Client: The target is a bacterial thioredoxin-like fold domain-containing protein, and the binder is an antibody Fv. How does the starting design sit?

Target: MENIAWTIKMFILKRQPGPGGYTCCGPIGQTSEQIQDLQAAIESATGCQVEVYNVGRFGAEQPPRMVVDLMSTLGIKALPIVIMNDEAVSIGKVTPEPIIAAIKAKLAA

Starting design: VH: EVQLLESGGGLVQPGGSLRLSCAASGFTYNFPFMAWVRQAPGKGLEWVSRILRSSGSTHYADSVKGRFTISRDNSKNTLYLQMNSLRAEDTAVYYCAGLEYVDVEEGWLIVNKIEYHWGQGTLVTVSS VL: DIQMTQSPSSLSASVGDRVTITCRASQSVNINLAWYQQKPGKAPKLLIYKATNLQTGVPSRFSGSGSGTEFSLTISGLQPDDFATYYCQQDFNNQWTFGQGTKVEIK

Predicted starting complex, target first:
Amino acid sequence: MENIAWTIKMFILKRQPGPGGYTCCGPIGQTSEQIQDLQAAIESATGCQVEVYNVGRFGAEQPPRMVVDLMSTLGIKALPIVIMNDEAVSIGKVTPEPIIAAIKAKLAA
Amino acid sequence: EVQLLESGGGLVQPGGSLRLSCAASGFTYNFPFMAWVRQAPGKGLEWVSRILRSSGSTHYADSVKGRFTISRDNSKNTLYLQMNSLRAEDTAVYYCAGLEYVDVEEGWLIVNKIEYHWGQGTLVTVSS
Amino acid sequence: DIQMTQSPSSLSASVGDRVTITCRASQSVNINLAWYQQKPGKAPKLLIYKATNLQTGVPSRFSGSGSGTEFSLTISGLQPDDFATYYCQQDFNNQWTFGQGTKVEIK
């Protein structure tokens, strides 16, 4: 059973181990530890459930149009993308505090 | 198999101090979130404090704020509770708890199964 | 602080019965509510997290429901191992609060 009002979708790029996780400018994506820490902080602060989507592992499903558009415009810097009720509430923030603030603002509206 | 083990409990006089430790034993230890929960004899569970791994952000129940300090050594996966200005009301079994995410990838979705691990508790008695 | 009120505080039931325990929050905790089982002299054991998710290794006769301020734990087909005290616990706004507990006794 899903409770859409209390479910947050977070789109990330999970960092590949080894050389595949690097560019000439350093590592790309988020580690499992970083993803879990962000999820835990958001869930505890907001009481919501965070669903995490790894854009590096698209299967048969197509990504949401909004995610495709943001990534086409901003590249990987758009990630993490946080979506509530089909609206992006955070783009490119990698620390929990601004994400939590945006979520709380949306929940109050 | 992860096991949490509390230590440092004992008998202390009012106004005294005590430091509790909680160490993980086992192969896999990955707790983004840890907490202390206490239970006075014959009473229910009462949250004391919590700490996040990544930021060290700490939160306390009003009954202990200003007297207790939670801390964590992430390199040792050990949780601490420094208890100062102890009162008779602080008499309880103190449990540590750790939240573990067990990730299961279903295509692009990362399904997190949550496990809370609890220690068996350490008794703190505050009495003259 | 958010207060969590459980009902009933105790109940007697027979093996095979269906029992329901409710938990009310003084303000919305969204979906971040957990249910625990505790037997005398033992640490609490997590049964349900985020209102409805069954913890690994917990029998399917346990189920949770609710959101916001009203939550329920249901045991369908009570077994001898289920006689214990049950607590709800909210995790909202970086605080935890436990309900006062519900003792389930064999009739």

Consultant: All structures and binding effects here are computed predictions, not laboratory measurements. Numbering is sequential along each chain. HC and LC mark the binder's heavy and light chains, and unmarked residues belong to the target.

The HC loops cover the helix from Glu33 to Ser44, while HC CDR3 also pairs its backbone with the strand at Val52 and Asn54. The LC loops gather around the helix's end and the turn at Gly47.

Client: What does HC Tyr101Trp/Ile114Val do?

Consultant: It is predicted to be harmful. Tryptophan still rests against Gln36, Gln39 and Ala40, but lacks the tyrosine's hydrogen bond to Glu43. That loss may matter, although HC 114, which makes no stable contact, changes too.

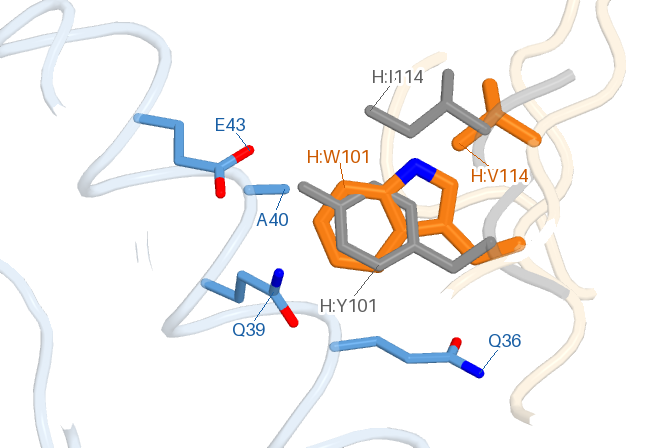
HC Tyr101Trp/Ile114Val near Gln36, Gln39, Ala40 and Glu43, with old side chains gray, new ones orange and target residues blue. Dashes in these pictures mark polar contacts in a single prediction; the text goes by what most predictions agree on, which may be fewer bonds.

Client: And LC Asn93Phe?

Consultant: This is predicted to be very harmful. The CDR3 residue keeps its backbone bond to Ser44 but loses hydrogen bonds to Ala45 and Lys104, and neighbors lose theirs to Glu43, Ser44 and Thr46. A bulky ring probably fits poorly at the helix's end.

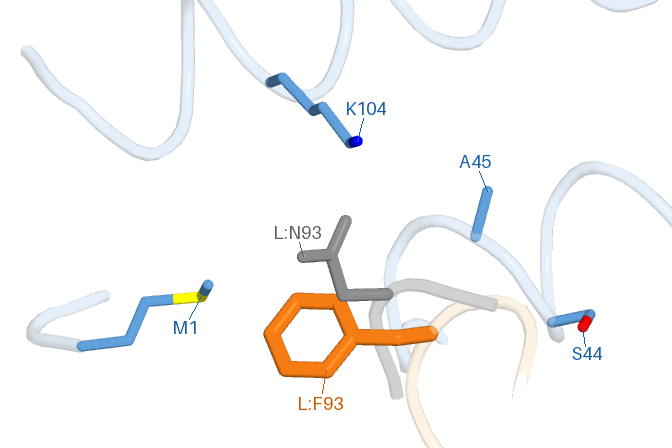
LC Asn93Phe with Ser44, Ala45 and Lys104.

Client: What about HC Gly107Leu with LC Asn30Arg/Asn32His?

Consultant: The prediction is harmful. LC His32 drops the asparagine's bond to the Glu43 backbone, while LC Arg30 keeps the one to Thr46. HC Leu107 only grazes Arg57, as glycine does, but neighboring HC Trp108 loses some packing. No single cause stands out.

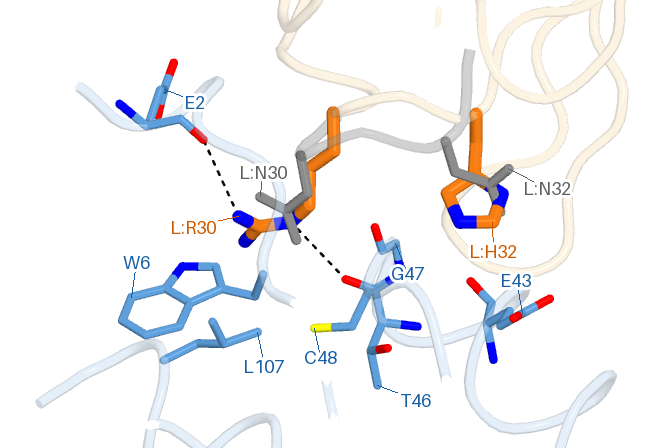
LC Asn30Arg/Asn32His with Glu43, Thr46 and Gly47.

Client: How does HC Ile114Pro fare?

Consultant: It is predicted to be helpful and becomes the best design so far. Neither residue has a lasting target contact, so proline may act by stiffening the base of CDR3. Along that loop, HC Asp103 trades its Gln36 hydrogen bond for a salt bridge with Lys14.

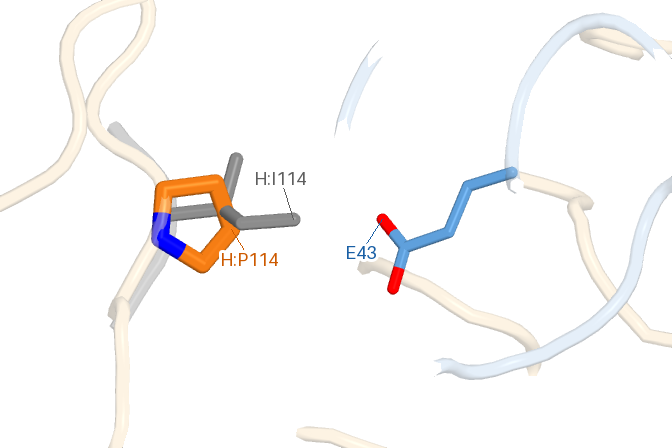
HC Ile114Pro with Glu43.

Client: Building on that, HC Val102Glu with LC Ile31Val/Asn94Asp?

Consultant: That is predicted to be severely harmful, leaving no reliable binding pose. Beforehand, LC Ile31 nestles against Trp6, Cys48 and Gln49, LC Asn94 bonds to the Ser44 backbone, and HC Val102 has no stable contact. Two added negative charges may suit this acidic surface badly, but that is conjecture.

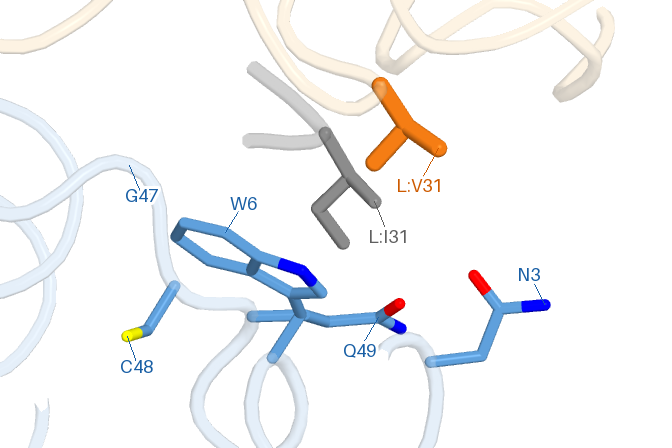
LC Ile31Val with Trp6, Gly47, Cys48 and Gln49.

Client: What happens with HC Tyr29Arg?

Consultant: It comes out harmful in the prediction. The CDR1 tyrosine only brushes Glu33, and arginine forms no salt bridge there. Contacts explain little, so the ring may instead support its own loop.

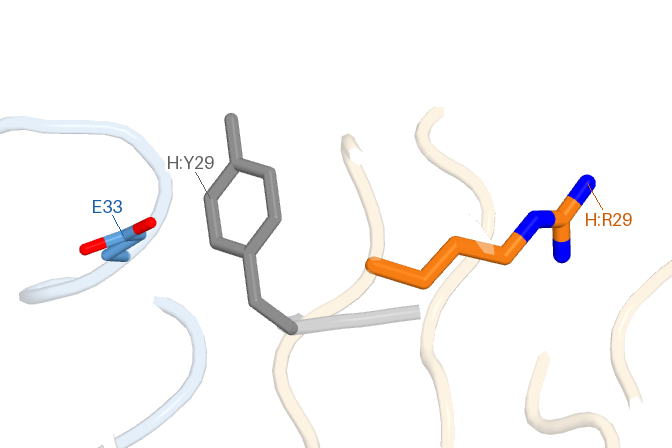
HC Tyr29Arg with Glu33.

Client: And HC Tyr29Ile/Pro32Ala?

Consultant: This pair is predicted to be very harmful, and the binder cannot be placed with confidence. It removes both that tyrosine and a proline lying against Gln36. CDR1 may lose its shape, though neither substitution can be blamed individually.

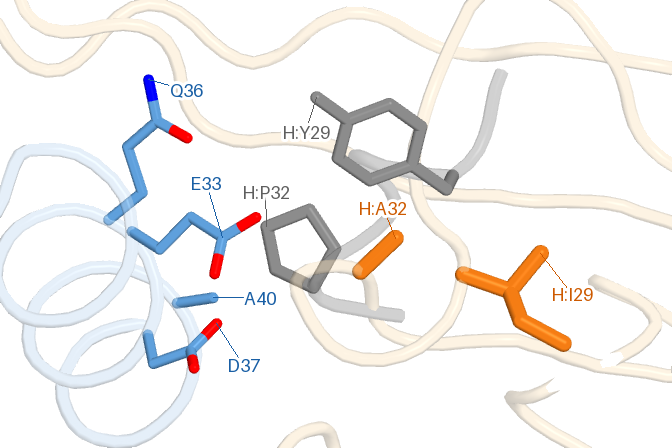
HC Tyr29Ile/Pro32Ala, overlaid on the earlier pose, with Glu33, Gln36, Asp37 and Ala40.

Client: What of HC Pro32Ile/Trp108Asn/Leu109Lys?

Consultant: Predicted to be helpful, this mutant becomes the best design so far. HC Lys109 keeps the leucine's packing on Tyr53 and adds a salt bridge to Glu51. HC Asn108 covers less surface than tryptophan but preserves the backbone bond to Asn54, and HC Ile32 still touches Gln36. The new charge pair is a plausible reason, but the three share the credit.

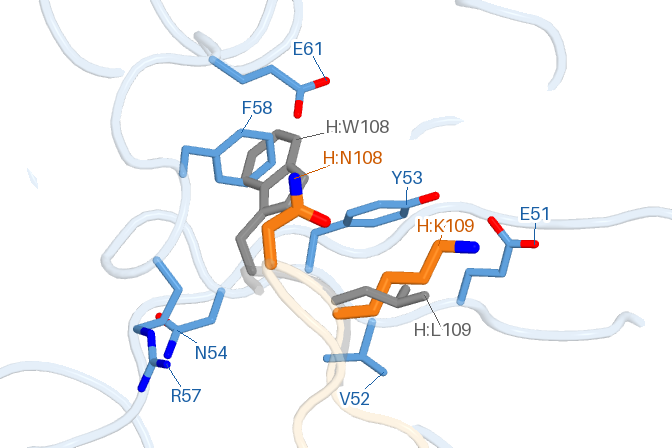
HC Trp108Asn/Leu109Lys with Glu51, Tyr53, Asn54, Arg57 and Phe58.

Client: From there, HC Asp103Ser with LC Asn93Gly?

Consultant: This is predicted to be helpful, and both substitutions carry forward into the best design so far. Serine keeps the Gln36 hydrogen bond, loses one to Ser32, and removes a negative charge near an acidic helix. Glycine adds to the backbone bonding with Ser44, although LC Asn94 lets go of that residue. Given the phenylalanine result, a small residue may suit LC 93.

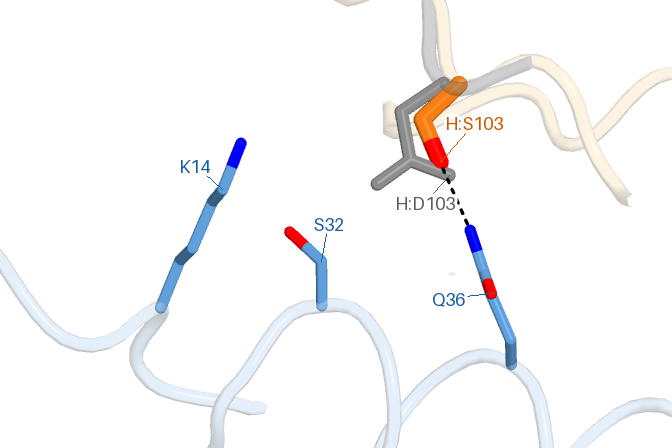
HC Asp103Ser with Lys14, Ser32 and Gln36.

Client: How about LC Asn30Arg/Asn32Asp?

Consultant: It is predicted to be harmless, with no real gain, so it is not kept. Arginine retains the Thr46 backbone bond and reaches Trp6. Aspartate, whose charged side chain cannot donate a hydrogen bond, loses the Glu43 link and lies against Gly47. These changes may offset each other.

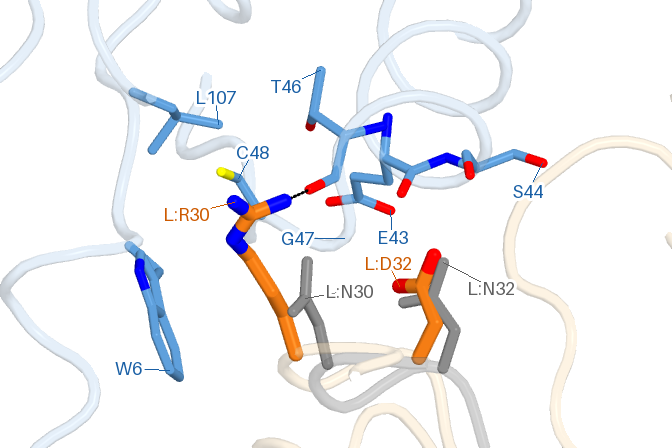
LC Asn30Arg/Asn32Asp with Trp6, Glu43, Thr46 and Gly47.

Client: And HC Asn108Gly/Ile110Val?

Consultant: The pair is predicted to be harmful. Backbone pairing with the strand survives, but glycine gives up Arg57, Phe58 and a hydrogen bond to Glu61, while the shorter valine no longer reaches Lys14 or Asn54. The side chains appear to matter alongside the backbone.

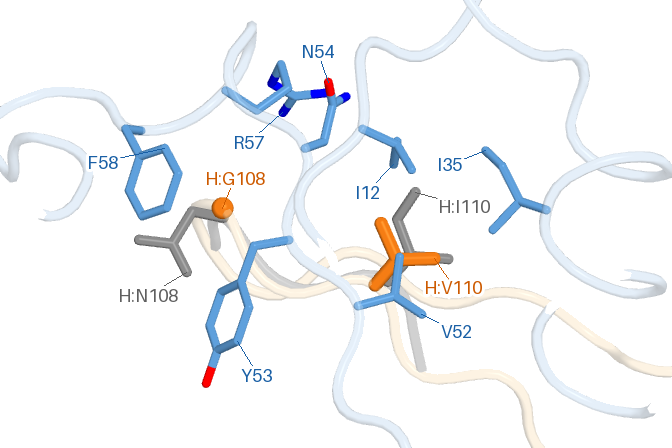
HC Asn108Gly/Ile110Val with Val52, Asn54, Arg57 and Phe58.

Client: What does HC Tyr101Arg with LC Ala51Ile give?

Consultant: A mutant predicted to be harmful. Arginine keeps the packing on Gln36 and Ala40, and gains a Gln39 hydrogen bond and a Glu43 salt bridge, so contacts do not explain the result. LC 51 makes no stable target contact, but its larger side chain could disturb the binder itself.

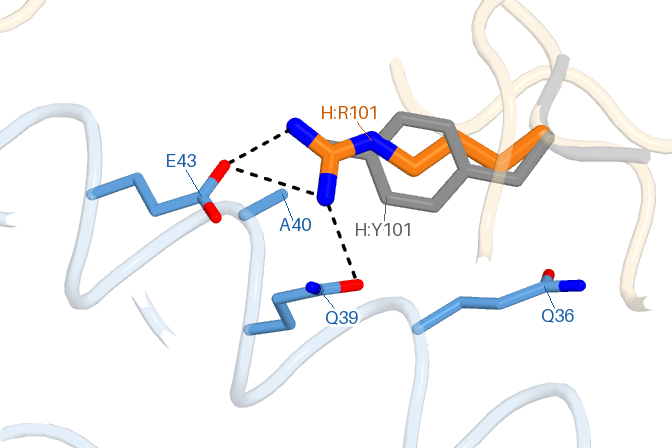
HC Tyr101Arg with Gln36, Gln39, Ala40 and Glu43.

Client: What about LC Ile31Leu?

Consultant: The swap is predicted to be harmless but no better, so isoleucine stays. Leucine shifts from Ala5 to Trp6 and makes a backbone bond with Gly47. Either hydrophobic shape seems acceptable.

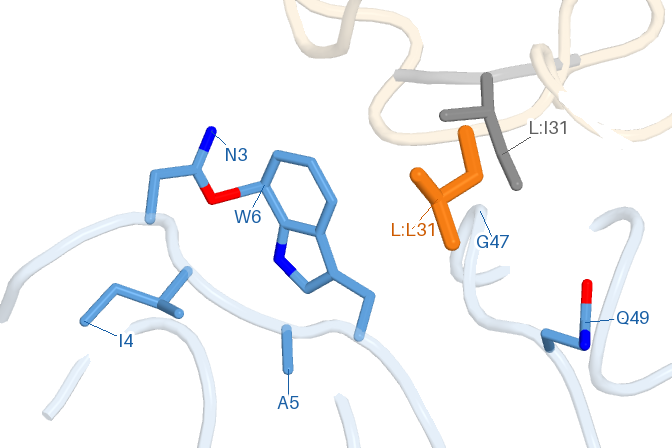
LC Ile31Leu with Ala5, Trp6 and Gly47.

Client: And LC Lys50Asp/Asp91Thr/Phe92Met?

Consultant: These are predicted to be strongly harmful together. Aspartate at LC 50 abolishes the Glu43 salt bridge, methionine keeps Gly47 but loses the ring's contact with Thr46, and threonine loses a faint touch on Ser44. Charge reversal is a likely contributor, though it is not isolated.

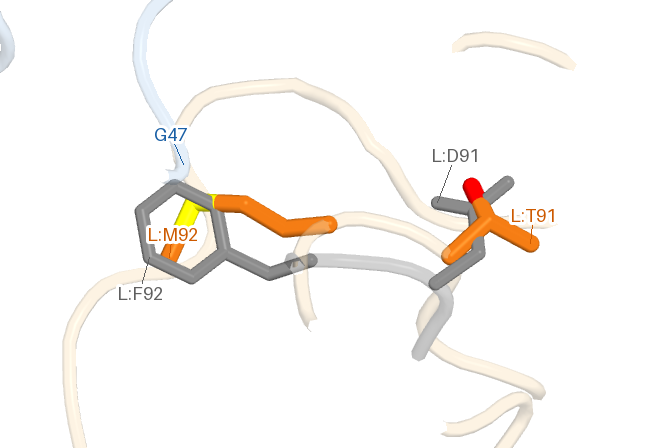
LC Asp91Thr/Phe92Met with Gly47, the old binder overlaid on the new pose.

Client: How does HC Ser54His with LC Asn30His do?

Consultant: It is predicted to be harmless, about level, and is not adopted. HC His54 stays against Asp37 and also reaches Pro96, while LC His30 keeps Gly47 but loses the Thr46 backbone bond. Both positions seem tolerant, unless the effects cancel.

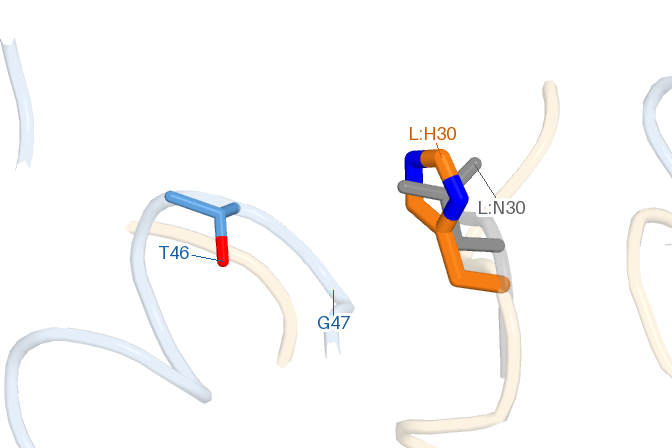
LC Asn30His with Thr46 and Gly47.

Client: What about HC Tyr101Phe with LC Ile31Pro/Asn32Gly?

Consultant: The prediction here is harmful. Phenylalanine preserves the packing on Gln36 and Ala40. Proline moves from Ala5 to Cys48 and Gln49, glycine loses the Glu43 bond, and LC Asn30 releases Thr46. That suggests a reshaped LC CDR1, without clearing the HC substitution.

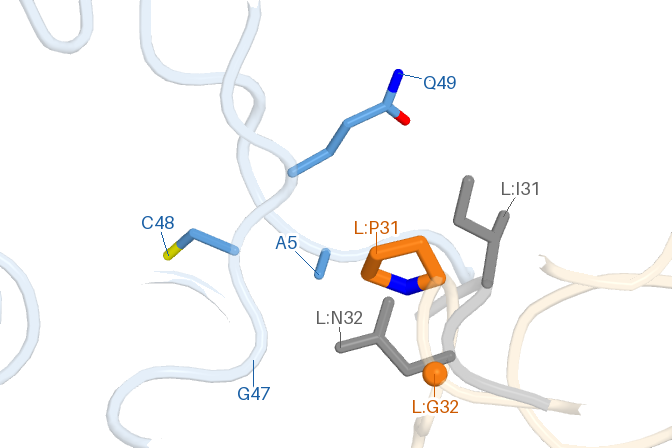
LC Ile31Pro/Asn32Gly with Ala5, Gly47, Cys48 and Gln49, the old binder overlaid on the new pose.

Client: And HC Arg50Tyr/Asn108Gly/Ile110His?

Consultant: This mutant is predicted to be harmful. Glycine again sheds Arg57, Phe58 and Glu61, histidine keeps Lys14 and Val52 but loses Asn54, and tyrosine loses the arginine's slight contact with Ser44. Both mutants carrying HC Gly108 fall behind, though both also alter HC 110.

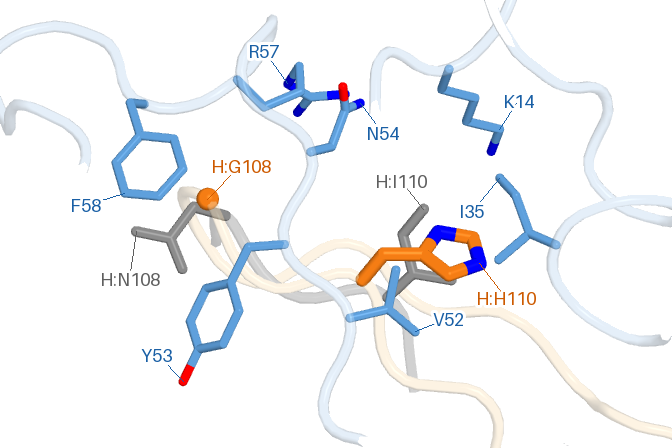
HC Asn108Gly/Ile110His with Lys14, Val52, Asn54, Arg57 and Phe58.

Client: Which design is best overall?

Consultant: The one carrying HC Pro32Ile/Asp103Ser/Trp108Asn/Leu109Lys/Ile114Pro and LC Asn93Gly. It is predicted to be far better than the start, with a confidently modelled interface.

Final design: VH: EVQLLESGGGLVQPGGSLRLSCAASGFTYNFIFMAWVRQAPGKGLEWVSRILRSSGSTHYADSVKGRFTISRDNSKNTLYLQMNSLRAEDTAVYYCAGLEYVSVEEGNKIVNKPEYHWGQGTLVTVSS VL: DIQMTQSPSSLSASVGDRVTITCRASQSVNINLAWYQQKPGKAPKLLIYKATNLQTGVPSRFSGSGSGTEFSLTISGLQPDDFATYYCQQDFGNQWTFGQGTKVEIK

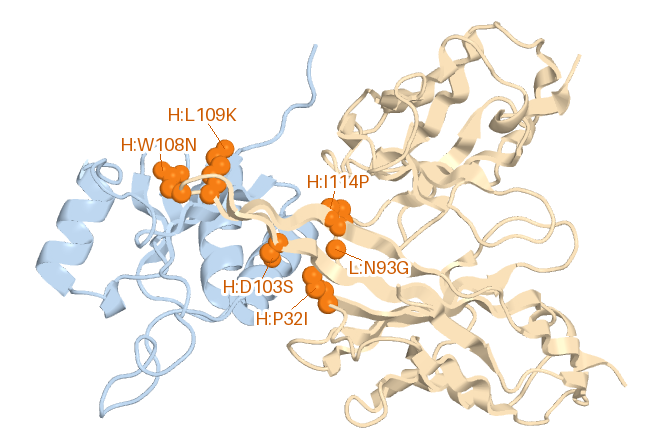
The whole final complex, with the target pale blue, the binder pale orange and side chains that differ from the start as orange spheres.

Client: So what does this target want from a binder?

Consultant: The predictions favor a CDR3 paired with the strand at Val52 and Asn54, with asparagine at HC 108, lysine at HC 109 facing Glu51, and hydrophobic isoleucine at HC 110. HC Glu105 pairs with Lys14 and Arg57, and proline suits HC 114.

Along the helix, they favor positive partners for acidic residues, with HC Arg53 at Asp37 and LC Lys50 at Glu43. HC Tyr101 covers Gln36 and Ala40, beside a small polar residue at HC 103. At the helix's end, they favor glycine at LC 93, an aromatic ring at LC 92, and isoleucine or leucine at LC 31.

They disfavor bulk at LC 93 and arginine in place of HC Tyr29. Less certainly, since these come from combined substitutions, they disfavor reversing the charge at LC 50 and trimming HC 108 and 110 together. Extra contacts alone do not guarantee better predicted binding.